Interviewer: How does a small helical protein grip a surface made largely of loops, where an exposed tyrosine and prolines lie beside long, positively charged side chains? That is the problem at this site on spermidine synthase from Myxococcia, and the starting point is a 94-residue minibinder.

The target sequence, possibly a single domain, is: MKPRKVLDETTTPDGSPLVLAIEAGHYMISVGGVPLMSSEMYGSEQAMAHYAHEELAACPGPRVLVGGLGMGFTLRAALDTFGEGAKITVAELMPELVHYNRGELGDLAGRPLEDPRVELFEGDVRRPLEDRRWDVVLMDVDNGPHSFTAKSNGSLYDQRGVERMTDCLDPGGVLVVWSAYPSPGFEERIARTGLSCRTEHVRGRWPIRKGPRHVLTIASRPK

The starting binder is: DEDDRFAIFDVADLESLLRVLEDAAHQRKFPLNRFRRLLRMVYNAQRRASTEEFKRLKRRLRRLKKKVDDPELRAFIEFLRDNIEDAIDELRDD

In silico complex, binder last:
Amino acid sequence: MKPRKVLDETTTPDGSPLVLAIEAGHYMISVGGVPLMSSEMYGSEQAMAHYAHEELAACPGPRVLVGGLGMGFTLRAALDTFGEGAKITVAELMPELVHYNRGELGDLAGRPLEDPRVELFEGDVRRPLEDRRWDVVLMDVDNGPHSFTAKSNGSLYDQRGVERMTDCLDPGGVLVVWSAYPSPGFEERIARTGLSCRTEHVRGRWPIRKGPRHVLTIASRPK
Amino acid sequence: DEDDRFAIFDVADLESLLRVLEDAAHQRKFPLNRFRRLLRMVYNAQRRASTEEFKRLKRRLRRLKKKVDDPELRAFIEFLRDNIEDAIDELRDD
Repeated sequence: MKPRKVLDETTTPDGSPLVLAIEAGHYMISVGGVPLMSSEMYGSEQAMAHYAHEELAACPGPRVLVGGLGMGFTLRAALDTFGEGAKITVAELMPELVHYNRGELGDLAGRPLEDPRVELFEGDVRRPLEDRRWDVVLMDVDNGPHSFTAKSNGSLYDQRGVERMTDCLDPGGVLVVWSAYPSPGFEERIARTGLSCRTEHVRGRWPIRKGPRHVLTIASRPK
Repeated sequence: DEDDRFAIFDVADLESLLRVLEDAAHQRKFPLNRFRRLLRMVYNAQRRASTEEFKRLKRRLRRLKKKVDDPELRAFIEFLRDNIEDAIDELRDD
């Protein structure tokens, strides 16, 4: 096993330590001592876009919100899936992740921030959820409803958070939420919105059935 | 080469799970030390790619679930058991 090599250490605006490291050929980002993301597997991000597209009513040029930039894989999946007419906004709270995606990590997902269809919103995803209407919302923030990062994301998935994510959908629109683990409480809150709702378990190497399971909650608003 | 990276529970996921467990223990009555021990045993079974250890752990997690009333924790335990079943299948499967 090759030793872990720290490539960058810094502090997020709320005072949490952030570490970028490489281990066994894969990048890892940790915040507050918690590993949040790795470049090893990204099939579940591809699955998010796949299921969103499958559920979306016919919509040329959809408006797509991607919650969380990470290492760019969810944004890349949206770019590859929704076509040339799509207008895609990615919201990222941590300027360090934006910096990495423009630099050291940019090539991992083919420099998705450079695509002309992309608008970057540097800030809390709650703002574009509240301020705009969307055809597609892909939420990939931290580890989903069981998030344990800084308190800034703790309310994204409570009752008010569910309202934000669903009220902003236009008729025929789709929400997909990525979760590292199932949350019956979150699933119930989504189901109570009256939207068509289901869950999918997807593997980290999707579409291949290998790697860790993750949970996608998929909700759609009728036309 | 990527095939020798048996990754049903990668390091990032395990450390995240341990942190979730600590937070849940603060909010709910729950046998924290037993659960932490089981999670570390799952990590070690993954590292050793041991079908026999996975089968034993799946049974231990079933017994732990019987002592847990919290729906979130019960769903989490079943999710771990599902991941273990996948690990067993990957080790057997071609």

Designer: All the structures and effects here come from computation, and none has been confirmed by experiment. Initially, the binder's first helix lies against the target's Val34, Pro35, Phe148 and Tyr181. Its fourth helix runs from the target's Ser183 and Pro184 to Arg203 and Arg213. Each variant is built on the best design so far, the incumbent, and compared with it.

Interviewer: What does I8V+E15D+N83L+E90L do?

Designer: It is predicted to weaken binding greatly, and no reliable complex emerges. The binder's Glu90 forms a salt bridge with the target's Arg203 and a hydrogen bond to the Gly211 backbone, while the binder's Asn83 bonds to the backbone of Arg213. Leucine side chains can do none of this. Binder positions 8 and 15, beside the target's Gly211 and Pro35, also shrink, so the blame cannot be assigned.

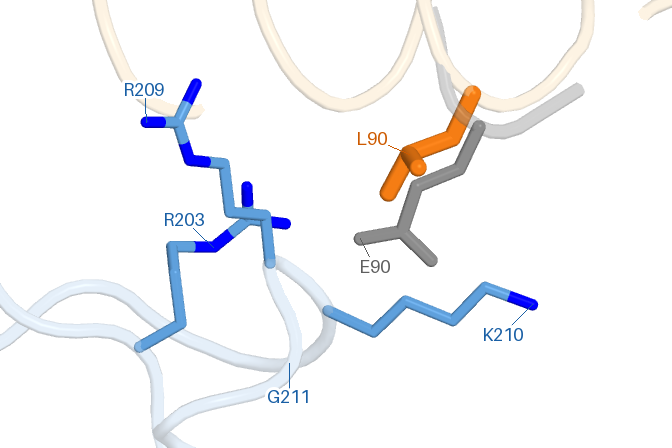
E90L, with the variant laid onto the earlier pose, shows the old side chain in gray, the new in orange and the target's Arg203, Arg209, Lys210 and Gly211 in blue. Here and below, any dashes link polar atoms that lie close in one sampled model; a bond that most other predictions lack is treated as absent in the text.

Interviewer: And Q27E?

Designer: Predicted binding is essentially unchanged. The binder's Gln27 has no lasting contact, whereas glutamate reaches the backbone of the target's Ala150. The binder's Asp23 also pairs with the target's Lys151, while its Ile8 leaves Gly211. Added contacts need not bring a net gain, and the starting design stays.

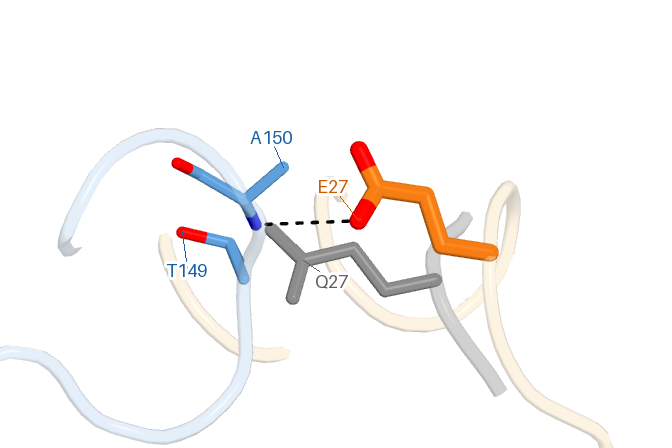
Q27E is shown with the target's Thr149 and Ala150.

Interviewer: How does F6I+I8R+R19K+P71A fare?

Designer: It is predicted to bind more tightly and becomes the incumbent. The binder's Ile8 and Arg19 touched the target's Gly211 and Val34, but their replacements have no regular partner. Position 6 remains out of contact, and position 71 still only grazes the target's Pro184.

The binder also shifts. Its Ser16, Leu17 and Asn83 give up contacts, while Leu32, Phe35 and Leu39 on its second helix gather around the target's Tyr181. Covering that ring with nonpolar side chains plausibly explains the gain, though no single mutation can be credited.

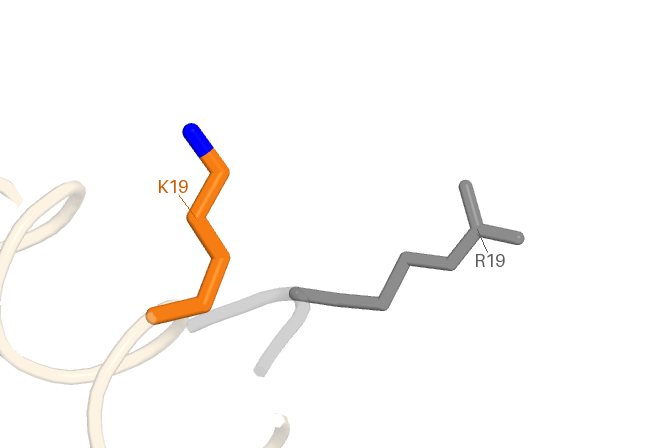
R19K is shown with the old binder laid onto the new pose and no target residue near enough to draw.

Interviewer: What about S16Y?

Designer: It is predicted to strengthen binding, so it is carried forward. In this pose, neither serine nor tyrosine at binder position 16 touches the target consistently. The binder's Arg36 settles closer against the target's Asn143, but the contacts offer no clear explanation.

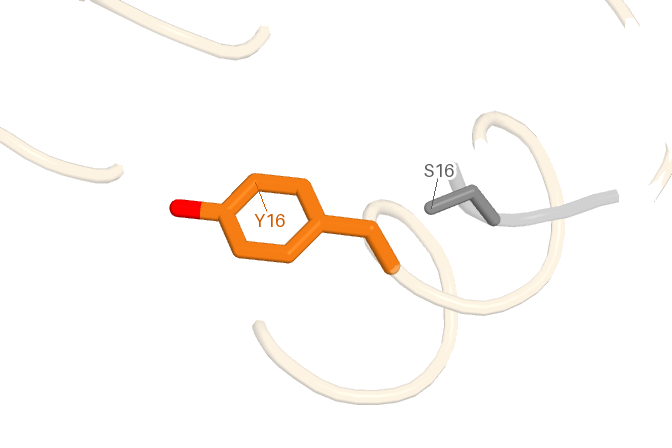
S16Y is shown with no target residue close enough to include.

Interviewer: What happens with L32T+E72R+D86N+D94E?

Designer: It comes out far behind in the prediction, with no dependable placement. The binder's Glu72 hydrogen-bonds to the target's Ser183 and the Gly185 backbone, and arginine is poorly suited to replace such an acceptor. Asparagine at 86 removes the charge that pairs with the target's Arg203 and Arg213. Threonine at 32 offers less nonpolar surface to the target's His146 and Tyr181. Any of these could matter, while the binder's terminal Asp94 has no contact to lose.

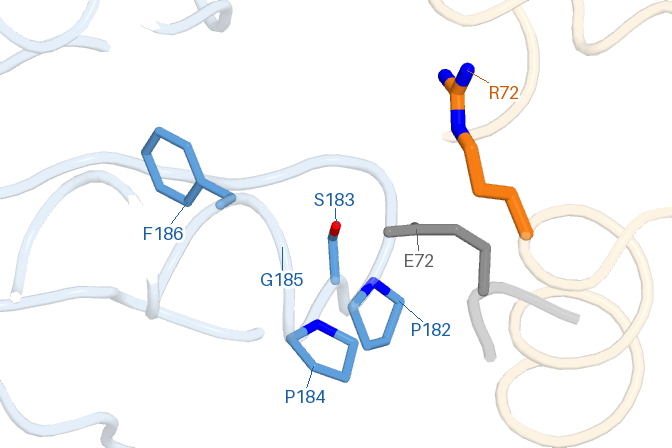
E72R is shown beside the target's Pro182, Ser183, Pro184, Gly185 and Phe186.

Interviewer: And L39V+E72D+D86Y+E90V?

Designer: Binding is predicted to diminish sharply, and the pose is again uncertain. The binder loses both acids facing the target's Arg203. Valine at 39 has less reach toward the target's Tyr181, and aspartate at 72 keeps the charge on a shorter arm. These effects cannot be separated.

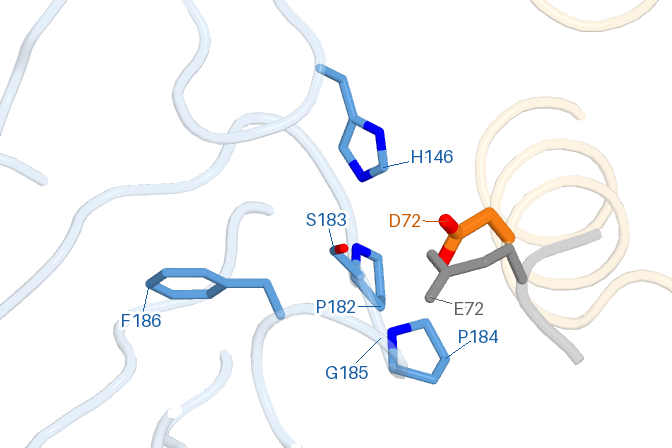
E72D is shown with the target's His146 and the stretch from Pro182 to Phe186.

Interviewer: What does E72D+A75Q give?

Designer: The pair is predicted to bind much more weakly, without a trustworthy pose. The binder's Glu72 and Ala75 sit a helical turn apart, both against the target's Pro184. Aspartate may fall short of the hydrogen bonds to Ser183 and Gly185, and glutamine may crowd a spot that a methyl group fills. Either or both could be responsible.

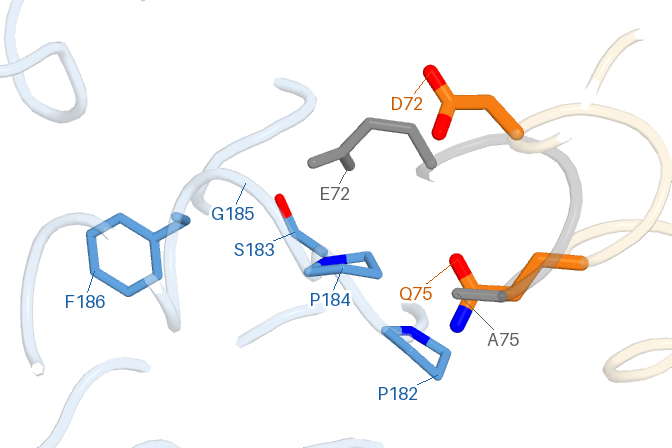
E72D+A75Q is shown against target residues Pro182 through Phe186.

Interviewer: How about Y43F+E72W+F79R+D86A?

Designer: This is predicted to weaken binding severely, leaving no credible arrangement. The binder's Phe79 nestles among the target's Tyr181, Pro182, His201, Arg213 and Val215. Arginine there would put a positive charge in a partly nonpolar hollow, next to another arginine. The acids at binder positions 72 and 86 disappear too, as does the hydroxyl of Tyr43, whose side chain rests on the target's Gly211 and Pro212. Phe79 is therefore only one suspect.

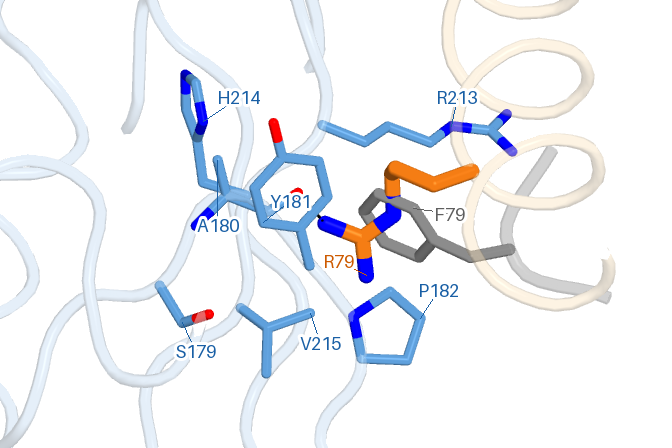
F79R is shown among the target's Ser179, Ala180, Tyr181, Pro182, Arg213, His214 and Val215.

Interviewer: What is the result for F35Y+F76N?

Designer: It falls far behind in the prediction. Both binder positions touch the target's Tyr181 before and after, but both become more polar, and position 76 loses its ring. The binder's Leu39 leaves Tyr181 and its Glu72 loses the bond to Ser183, although its Phe79 and Asn83 pick up contacts with the target's His214 and Arg213. I infer that the quality of the packing around Tyr181 matters more than simply reaching it.

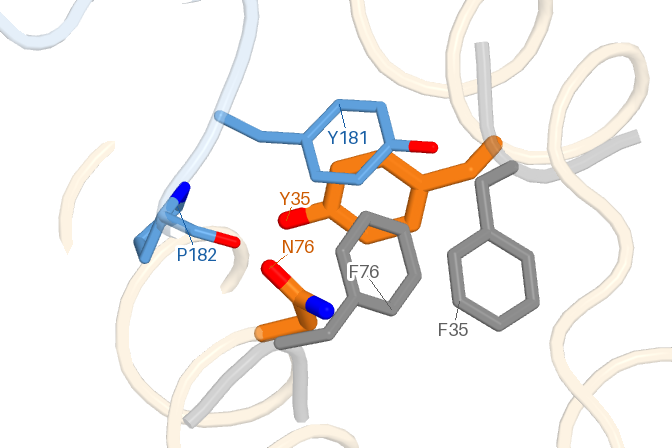
F35Y+F76N is shown beside the target's Tyr181 and Pro182.

Interviewer: And N33S+A75Q+D82Q+D94M?

Designer: It is predicted to bind far more weakly. Binder position 33 still just brushes the target's Val34, and 94 remains free. Gln82 keeps the contact that aspartate had with the target's Arg213 and adds a hydrogen bond to His201. Gln75 still touches the target's Pro184, but the binder's neighbouring Glu72 loses its bonds to Ser183 and Gly185. The larger residue at 75 may be pushing it away, which would fit E72D+A75Q, though neither variant isolates that mutation.

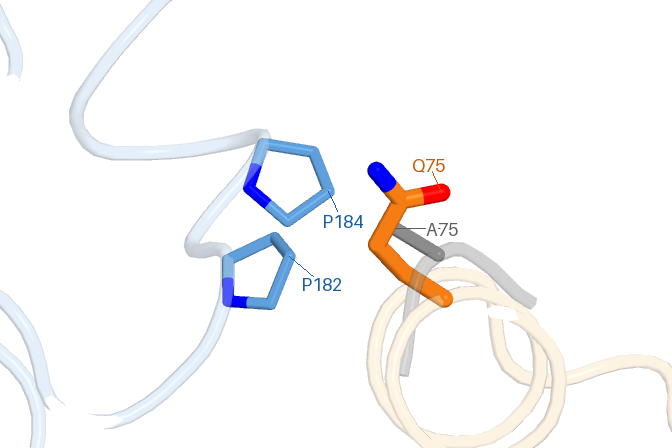
A75Q is shown with the target's Pro182 and Pro184.

Interviewer: What does F76Y do?

Designer: It is predicted to diminish binding substantially. The binder's Phe76 lies against the target's Tyr181, whereas tyrosine hardly reaches it. The binder's Glu72 loses its bond to Ser183, and its Arg36 loosens against Asn143. One added hydroxyl is enough, perhaps because it lacks room or a partner. Together with the asparagine variant, this suggests that the position needs a nonpolar side chain.

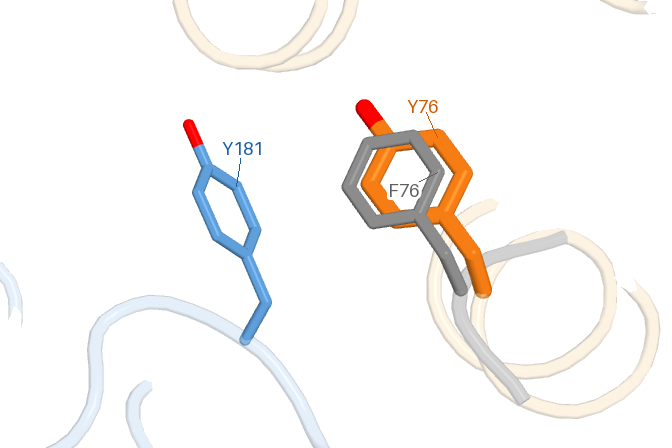
F76Y is shown next to the target's Tyr181.

Interviewer: What about A71V+A75W?

Designer: The prediction puts it far behind and gives no convincing complex. The binder's Ala71 only skims the target's Pro184, while Ala75 sits directly against it. Tryptophan at 75 probably cannot fit, consistent with both glutamine variants, although valine at 71 may contribute.

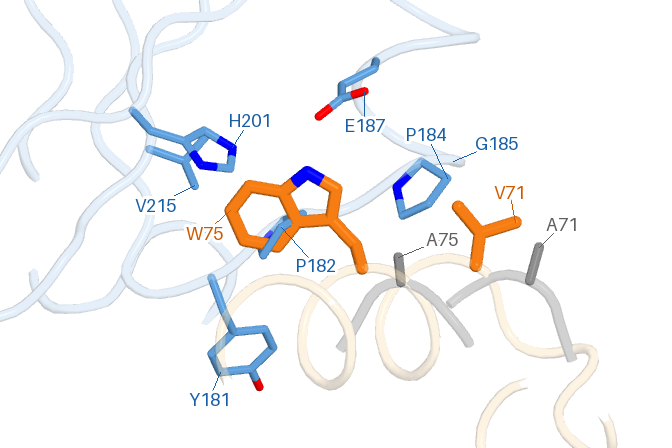
A71V+A75W, laid onto the earlier pose, is shown with the target's Tyr181, Pro182, Pro184, Gly185, Glu187, His201 and Val215.

Interviewer: And F35Y by itself?

Designer: It is predicted to weaken binding, though less than F35Y+F76N, suggesting that asparagine adds its own cost in that pair. The binder's ring still meets the target's Tyr181, and contacts even appear elsewhere, such as the binder's Tyr43 with the target's Met41. These do not explain the loss, but partly burying a hydroxyl might.

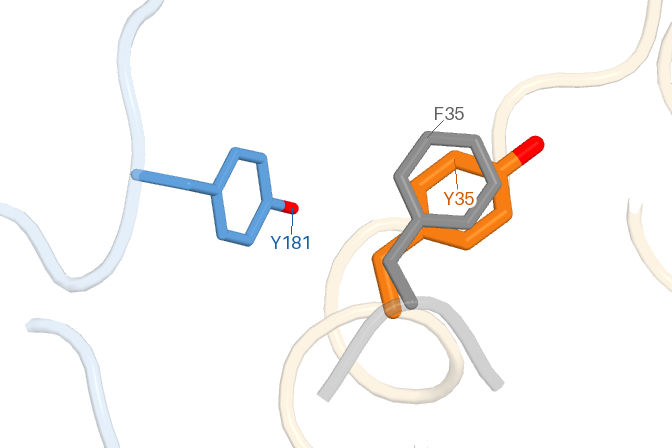
F35Y is shown alongside the target's Tyr181.

Interviewer: How does R36L+E72K+D86L+D94G turn out?

Designer: It is predicted to bind much more weakly, and its placement is unresolved. The binder's Arg36 hydrogen-bonds to the target's Asn143 and Pro35 backbone, which leucine cannot do. Lysine reverses the charge at 72, leucine at 86 forfeits the salt bridges to the target's arginines, and 94 has no steady partner. The individual effects stay hidden, so the design carrying S16Y remains the incumbent.

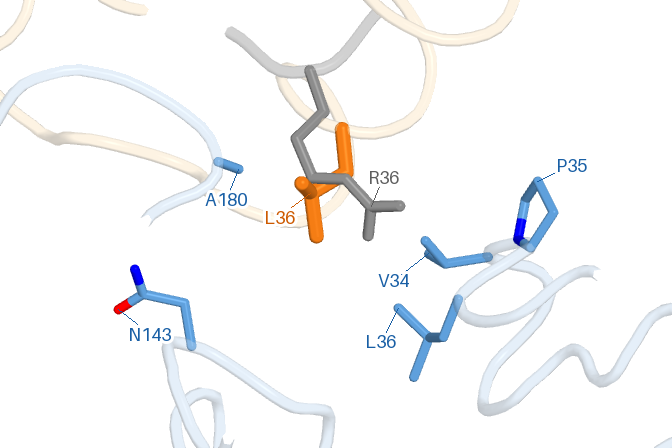
R36L is shown with the target's Val34, Pro35, Leu36, Asn143 and Ala180.

Interviewer: What does A12N+R36L do?

Designer: It is predicted to boost binding and becomes the incumbent. Binder position 12 has no regular contact either way. Position 36 trades arginine's hydrogen bonds for leucine's contact with the target's Tyr181, joining the nonpolar cluster there. That is the likelier source of the gain, though A12N cannot be excluded. It also suggests that the preceding variant suffers from its other mutations.

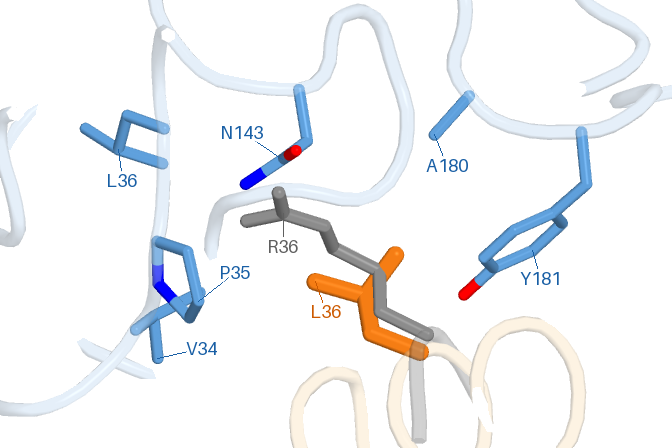
R36L is shown with the target's Val34, Pro35, Leu36, Asn143, Ala180 and Tyr181.

Interviewer: Which design is best overall?

Designer: The one carrying F6I+I8R+A12N+S16Y+R19K+R36L+P71A. It has a confidently modelled interface and is predicted to bind far more tightly than the start.

Its sequence is: DEDDRIARFDVNDLEYLLKVLEDAAHQRKFPLNRFLRLLRMVYNAQRRASTEEFKRLKRRLRRLKKKVDDAELRAFIEFLRDNIEDAIDELRDD

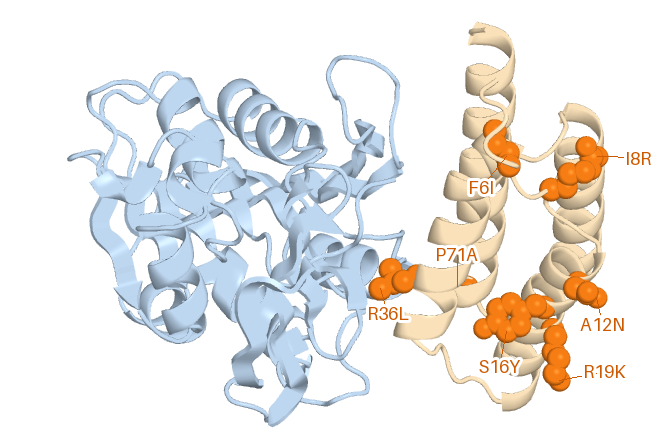
The final complex shows the target in pale blue, the binder in pale orange and side chains that differ from the start as orange spheres.

Interviewer: So what does this target want from a binder?

Designer: The predictions favor nonpolar side chains around the target's Tyr181, supplied by the binder's Leu32, Phe35, Leu36, Leu39 and Phe76, with Phe79 filling the adjacent hollow and Tyr43 resting on the target's Gly211 and Pro212. At one end of the fourth helix, they favor a small Ala75 against the target's Pro184, and Glu72 reaching Ser183 and Gly185. At the other, they favor the binder's Asp86 near the target's Arg203 and Arg213, and Glu90 near Arg203.

The clearest thing to avoid is an added hydroxyl at binder position 35 or 76. Bulk at 75, positive charge at 79 and replacement of the acids at 72, 86 or 90 also look unfavorable in the predictions, though that evidence comes only from combined mutations.